# Mutating a minibinder against a Xanthomonadales DUF4156 domain-containing protein

Target sequence: MRALIGLALVSVLLAGCSSKEDRAVESCSAEIARQFTDKTYEIDAADMRANVKPEGDDMLRVTSSITFDPGLPREVKQTFDCKVRVRDDAMEVISVQYIW

Starting binder, 94 residues: SLFRRVKEEFENFIYNFFRRFKRELLRLKAGGASKSELEKLFERFEKEMKRFFNRRMSELEESGELSQQELIELNILFIDIMSEMQEEMEKIIQ

In silico complex, binder last:
């Protein structure tokens, strides 16, 4: 059982160790959740993480897709483009643009 | 306000286009058009609506005339309209 405890601690540390790219994905996800409080949607955090790119000075750009009402007749899919400013101890979402 | 005017522009344009499109779909269905043919026509209609919305939103963003919150609200409006159209299309084609 000692090995299981060690594995759990490592997993928590890896989940708690976040790069600026990981924090940008988290910040974009939170902003999207805030915009769509009354909607059922899916985003793909792994796809978002794979598509983080630098944009100019202290900014990151996260591009991915969002699917509303997945698997239902009213399902709608679109691309979003999230721009995040990297600060010393925070991420600031500058904009989320939706591209159809 | 500009925001209210733009919102009305989107609603009037899109709903008028969709109403005419629905009439054409129903006419074609009554004439024997297949489910696949009706689906392809709806996909083309959706593509045209998306192109219109993208172009108009780019203009509004570039002009700086609307706030970020106002732009978000227009995108939410478009999602609602597209969801409604998708659901109505499912009922027509079934």

The site on the DUF4156 domain-containing protein was made mostly of strands and loops. The binder's helix 3 ran past the target's Gln35, Phe36, Phe68, Pro73, Val76, Gln78 and Tyr98, and formed salt bridges with its Lys39 and Arg74. Binder helices 2 and 3 both met the target's last residue, Trp100.

All structures and outcomes here came from computing and comparing models, and none was measured.

## Round 1: D80G

In this binder, D80G was predicted to reduce binding. Asp80, on binder helix 3, had formed a salt bridge with the target's Lys39. Glycine lost that pairing and only grazed the target's Arg74, and it may also have made the helix less stable. Asp80 stayed.

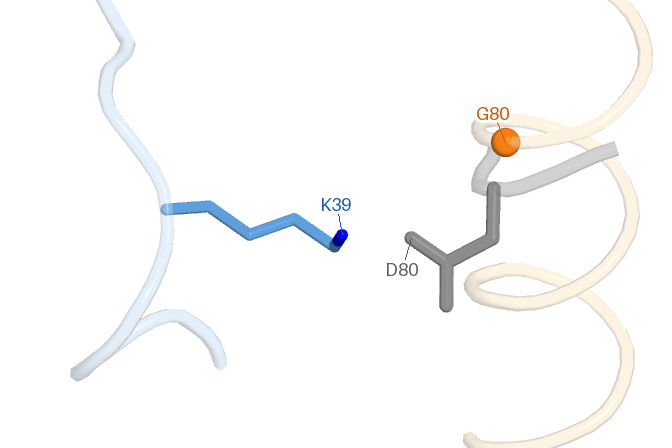
D80G beside the target's Lys39, with the old side chain gray, the new one orange and target residues blue. Each close-up shows one of several predicted models, with close polar atoms joined by dashes; some don't hold up in repeat predictions, and the text doesn't count them.

## Round 2: E90F

With E90F in place, the modelled binder appeared to outbind the running best. Both side chains, near the end of helix 3, rested against the target's Pro73. An aromatic face probably suited the nonpolar proline ring better than a carboxylate did. E90F was carried forward.

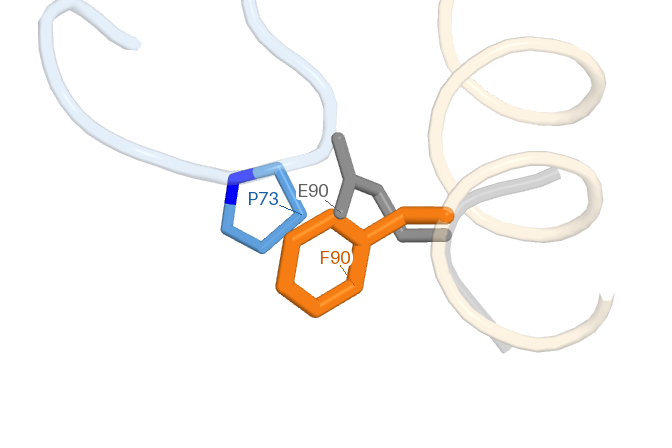
E90F beside the target's Pro73.

## Round 3: D80L

D80L against the running best gave a large predicted advantage to the running best. Leucine still touched the target's Lys39 but could not pair with its charge. The binder's Met82 also lost the target's Val76, and its Gln86 lost the target's Arg74, suggesting a disturbance along helix 3. The mutation was dropped.

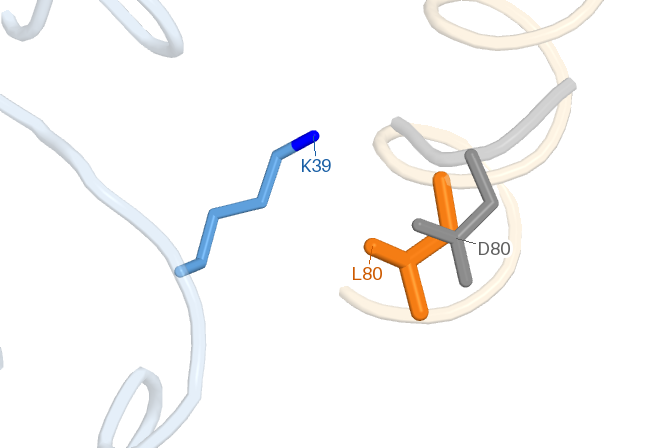
D80L beside the target's Lys39.

## Round 4: E61R

Under E61R, the computed affinity moved upward. Glu61, on binder helix 2, had hardly reached the target's Gln97, whereas the longer arginine lay against it. The gain may have come from that closer fit, from removing a negative charge, or both. E61R joined E90F in the running best.

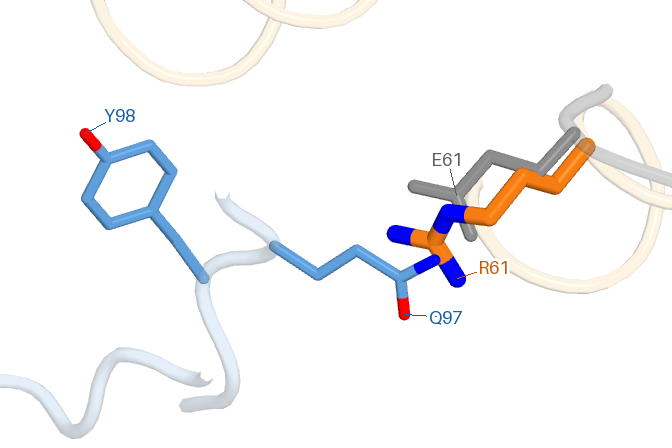
E61R with the target's Gln97 and Tyr98.

## Round 5: M82I

With M82I made, recognition of the target was expected to continue essentially unaltered. Like methionine, isoleucine at this helix 3 position contacted the target's Val76 and Trp100. Either hydrophobic shape seemed able to cover the patch, and the binder kept Met82.

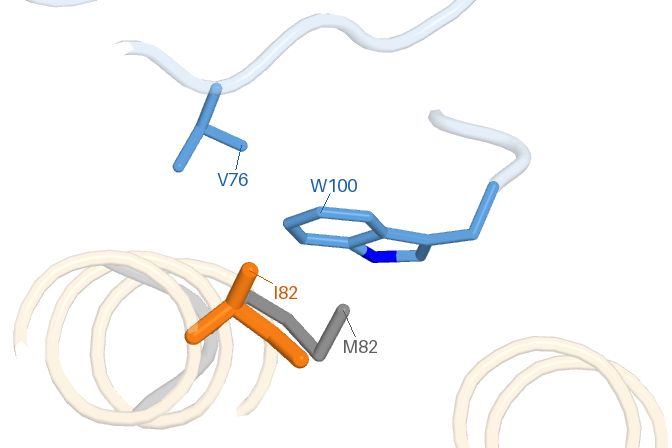
M82I with the target's Val76 and Trp100.

## Round 6: E87K

The E87K variant, set against the running best, was predicted to be a far weaker binder. Glu87, on binder helix 3, had lain along the target's Arg74 and formed a salt bridge with it. Lysine only brushed the target's Pro73 and Arg74, and the binder's Gln86 lost that arginine too. Repulsion between positive charges was a likely cause. Glu87 stayed.

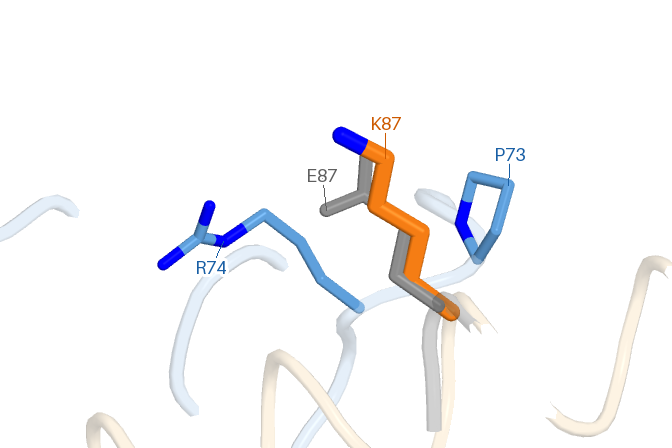
E87K with the target's Pro73 and Arg74.

## Round 7: F90N

In this binder, F90N reduced predicted binding. Asparagine replaced the ring's contact against the target's Pro73 with a hydrogen bond to that residue's backbone. Such a bond competes with water, and it apparently did not repay the lost nonpolar contact. The binder kept Phe90.

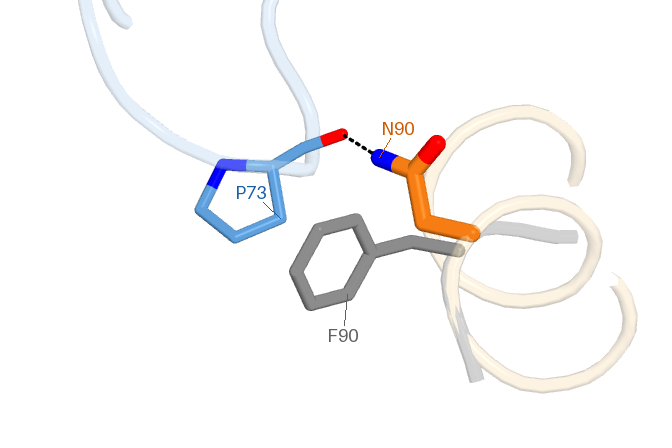
F90N beside the target's Pro73.

## Round 8: K50Y

With K50Y in place, the binder appeared to match the running best in modelled binding. Lys50, on binder helix 2, leaned on the target's Trp100, and so did tyrosine. An aromatic ring seemed to add little over lysine's hydrocarbon stem, and it was not adopted.

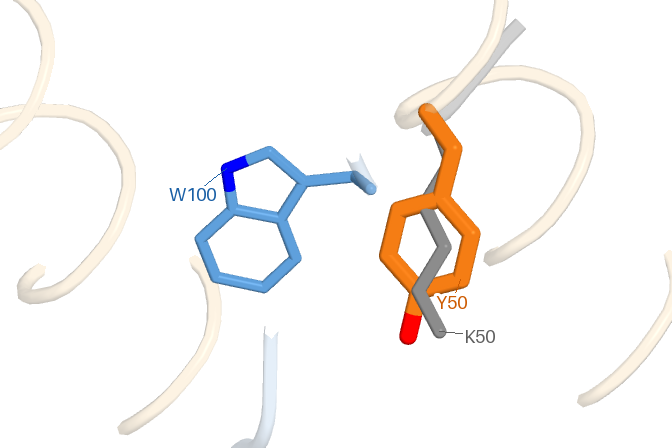
K50Y beside the target's Trp100.

## Round 9: R61L

R61L against the running best was roughly a tie in predicted binding. Leucine preserved the contact with the target's Gln97 without carrying a charge. The earlier gain at this position therefore probably did not depend on arginine being positive. The binder retained Arg61.

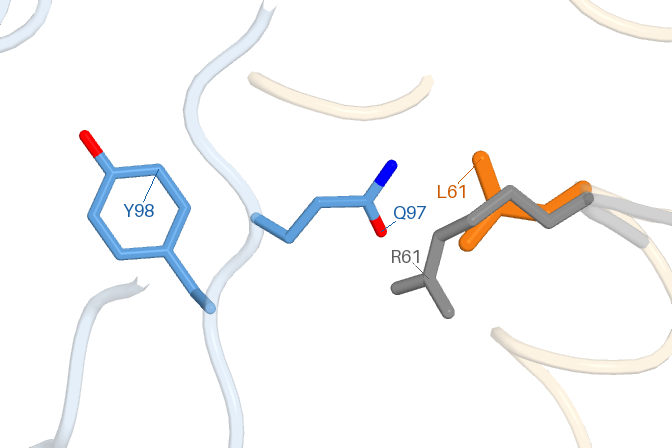
R61L with the target's Gln97 and Tyr98.

## Round 10: D80L

Under D80L, now tried on the E61R+E90F binder, the computed affinity moved sharply downward. The salt bridge to the target's Lys39 disappeared, and this time leucine scarcely reached the lysine. The repeated result suggested that a nonpolar group was a poor substitute for the charge pair. The binder kept Asp80.

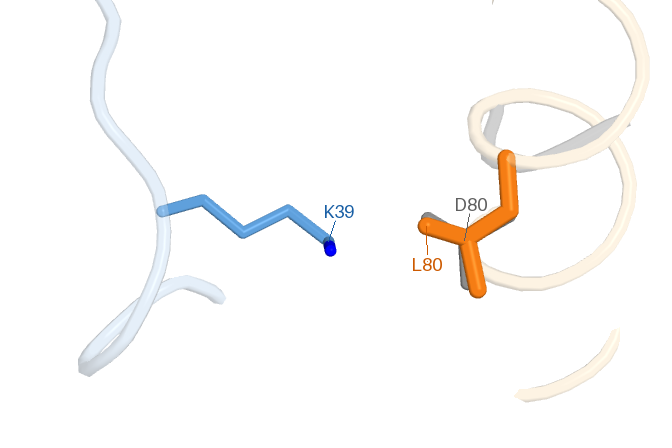
D80L beside the target's Lys39.

## Round 11: F78H

With F78H made, recognition of the target was expected to deteriorate greatly. Phe78, on binder helix 3, had pressed against the target's Trp100. The variant could not be placed reliably on the target, so its contacts offered no explanation. A more polar ring may have been unwelcome there, but that was conjecture. The mutation was discarded.

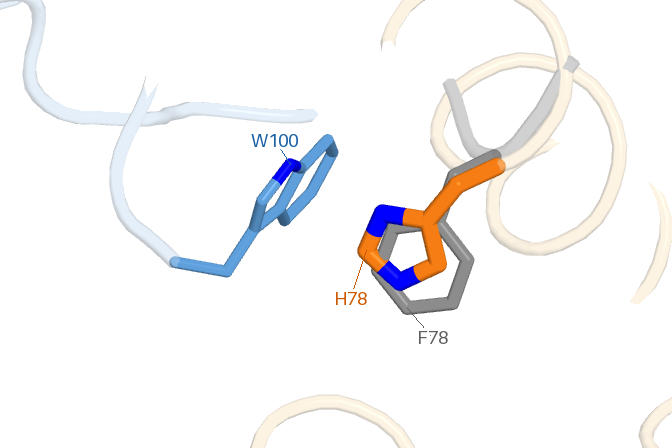
F78H beside the target's Trp100, with the variant laid onto the earlier design's pose.

## Round 12: D80E

The D80E variant, set against the running best, was modelled as a weaker binder. Glutamate kept the salt bridge to the target's Lys39 and also lay against it, so the contacts did not explain the loss. Aspartate's shorter, less flexible chain may have positioned the charge better, and it stayed.

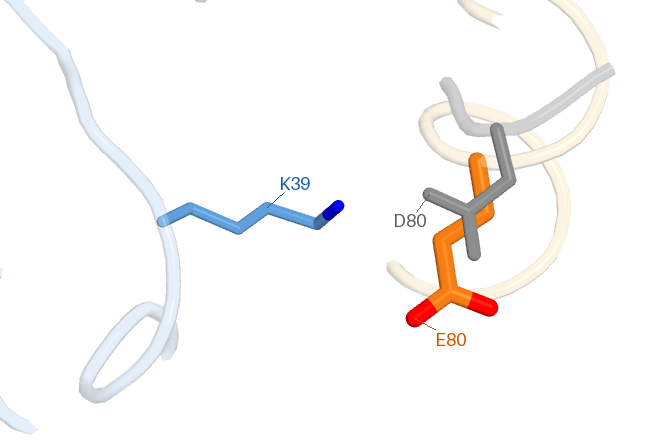
D80E beside the target's Lys39.

## Round 13: E87D

In this binder, E87D did not appreciably alter predicted binding. The shorter acid lost the salt bridge and only skimmed the target's Pro73 and Arg74. Lysine had made similarly faint contacts and fared far worse, so the charge near that arginine probably mattered more than the bridge itself. The binder retained Glu87.

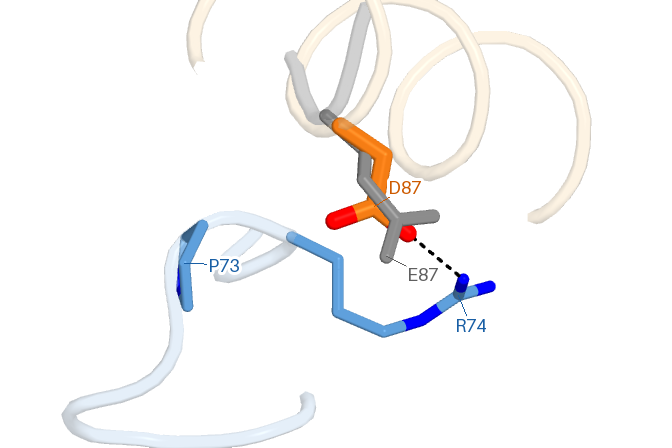
E87D with the target's Pro73 and Arg74.

## Round 14: F78G

With F78G in place, the modelled binder appeared to outbind the running best by a wide margin. Glycine gave up nearly all of phenylalanine's contact with the target's Trp100, and the binder's Asn75 lost its hydrogen bond to that tryptophan. In exchange, the binder's Met49 reached the tryptophan, its Ile76 met the target's Lys39, and its Gln86 formed a hydrogen bond to the backbone of the target's Glu75.

Glycine usually costs a helix some stability, but removing the ring may have let the binder settle more closely around the tryptophan. Histidine, still bulky, would not have freed that room. F78G was carried forward.

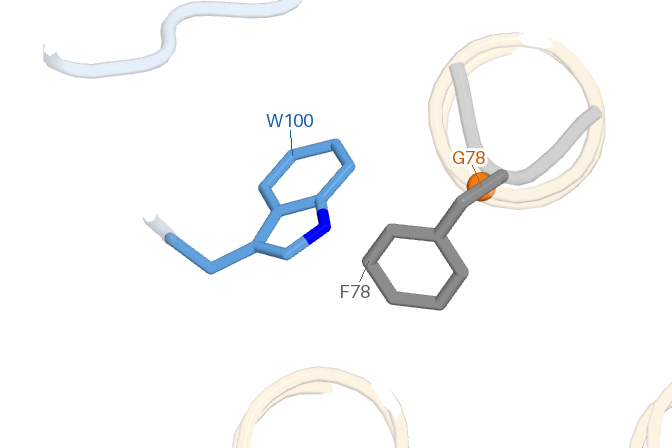
F78G beside the target's Trp100.

## Round 15: N54V

N54V against the running best came out about even in computed binding. Valine, on helix 2, still touched the target's Trp100 but lost asparagine's hydrogen bond to its backbone. The binder's Ile79 meanwhile traded the target's Lys39 and Trp100 for Val76 and Gln78. These changes may have offset one another, and the binder kept Asn54.

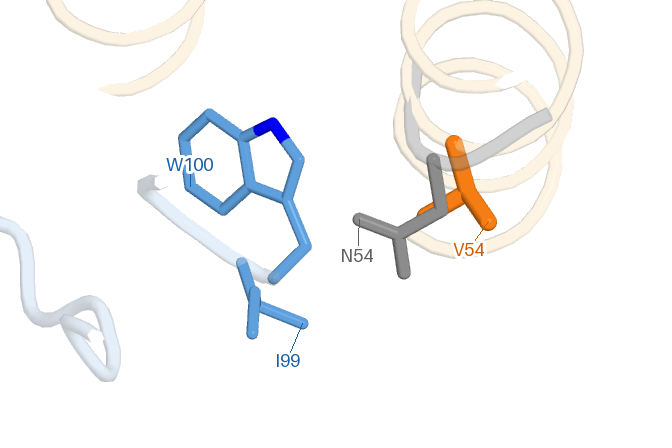
N54V with the target's Ile99 and Trp100.

## Round 16: S83Q

Under S83Q, the predicted affinity hardly moved. Ser83, on binder helix 3, already touched the target's Arg74 and hydrogen-bonded to its backbone. Glutamine kept these contacts and added hydrogen bonds to the target's Asp69 and Arg74, while the binder's Met82 lost the target's Val76. That loss, or the cost of ordering a longer side chain, may have cancelled any benefit. Ser83 stayed.

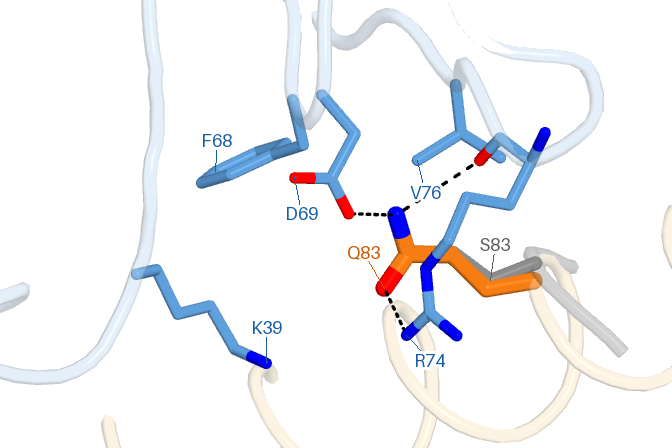
S83Q with the target's Lys39, Phe68, Asp69, Arg74 and Val76.

## Round 17: K50E

With K50E made, recognition of the target was expected to continue much as before. Glutamate rested on the target's Trp100 as lysine had. Together with the tyrosine result, this suggested a contact largely indifferent to charge. The binder kept Lys50.

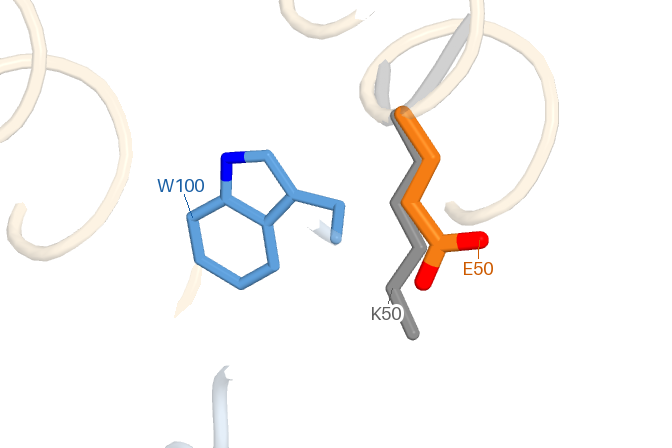
K50E beside the target's Trp100.

## The final design

The best design overall carried E61R+F78G+E90F. It was predicted to bind far better than the starting binder, and its interface was modelled with confidence.

Final sequence: SLFRRVKEEFENFIYNFFRRFKRELLRLKAGGASKSELEKLFERFEKEMKRFFNRRMSELRESGELSQQELIELNILGIDIMSEMQEEMFKIIQ

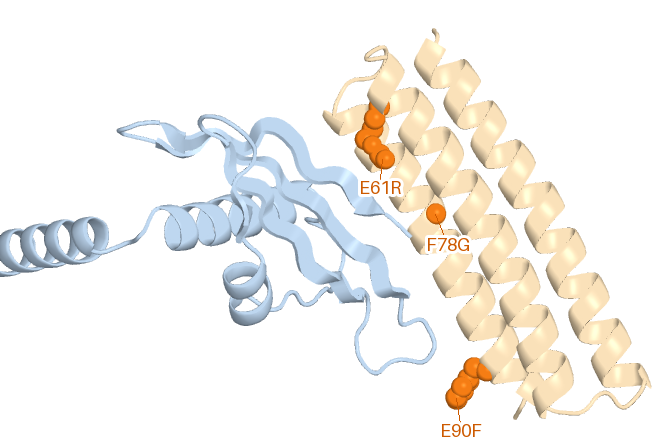
The whole final complex, with the target pale blue, the binder pale orange and the side chains that differ from the start as orange spheres.

## What this target wants from a binder

The predictions favored a helix 3 with a hydrophobic face and acids opposite the target's basic residues. The binder's Ile76, Ile79 and Met82 together covered the target's Phe36, Phe68, Val76 and Trp100, although only Met82 was varied. Opposite the target's Lys39, aspartate was preferred at binder position 80, while either acid served at position 87 near the target's Arg74. Phenylalanine at binder position 90 suited the target's Pro73, and arginine or leucine at position 61 suited the target's Gln97.

Around the target's Trp100, the models favored free space at binder position 78, with contact supplied by the binder's Met49, Lys50, Asn54, Ile79 and Met82. Binder positions 50, 54, 82 and 83 tolerated the substitutions tried, and extra hydrogen bonds did not guarantee a gain. The predictions argued against glycine, glutamate and especially leucine at 80, lysine at 87, histidine at 78, glutamate at 61, and glutamate or asparagine at 90.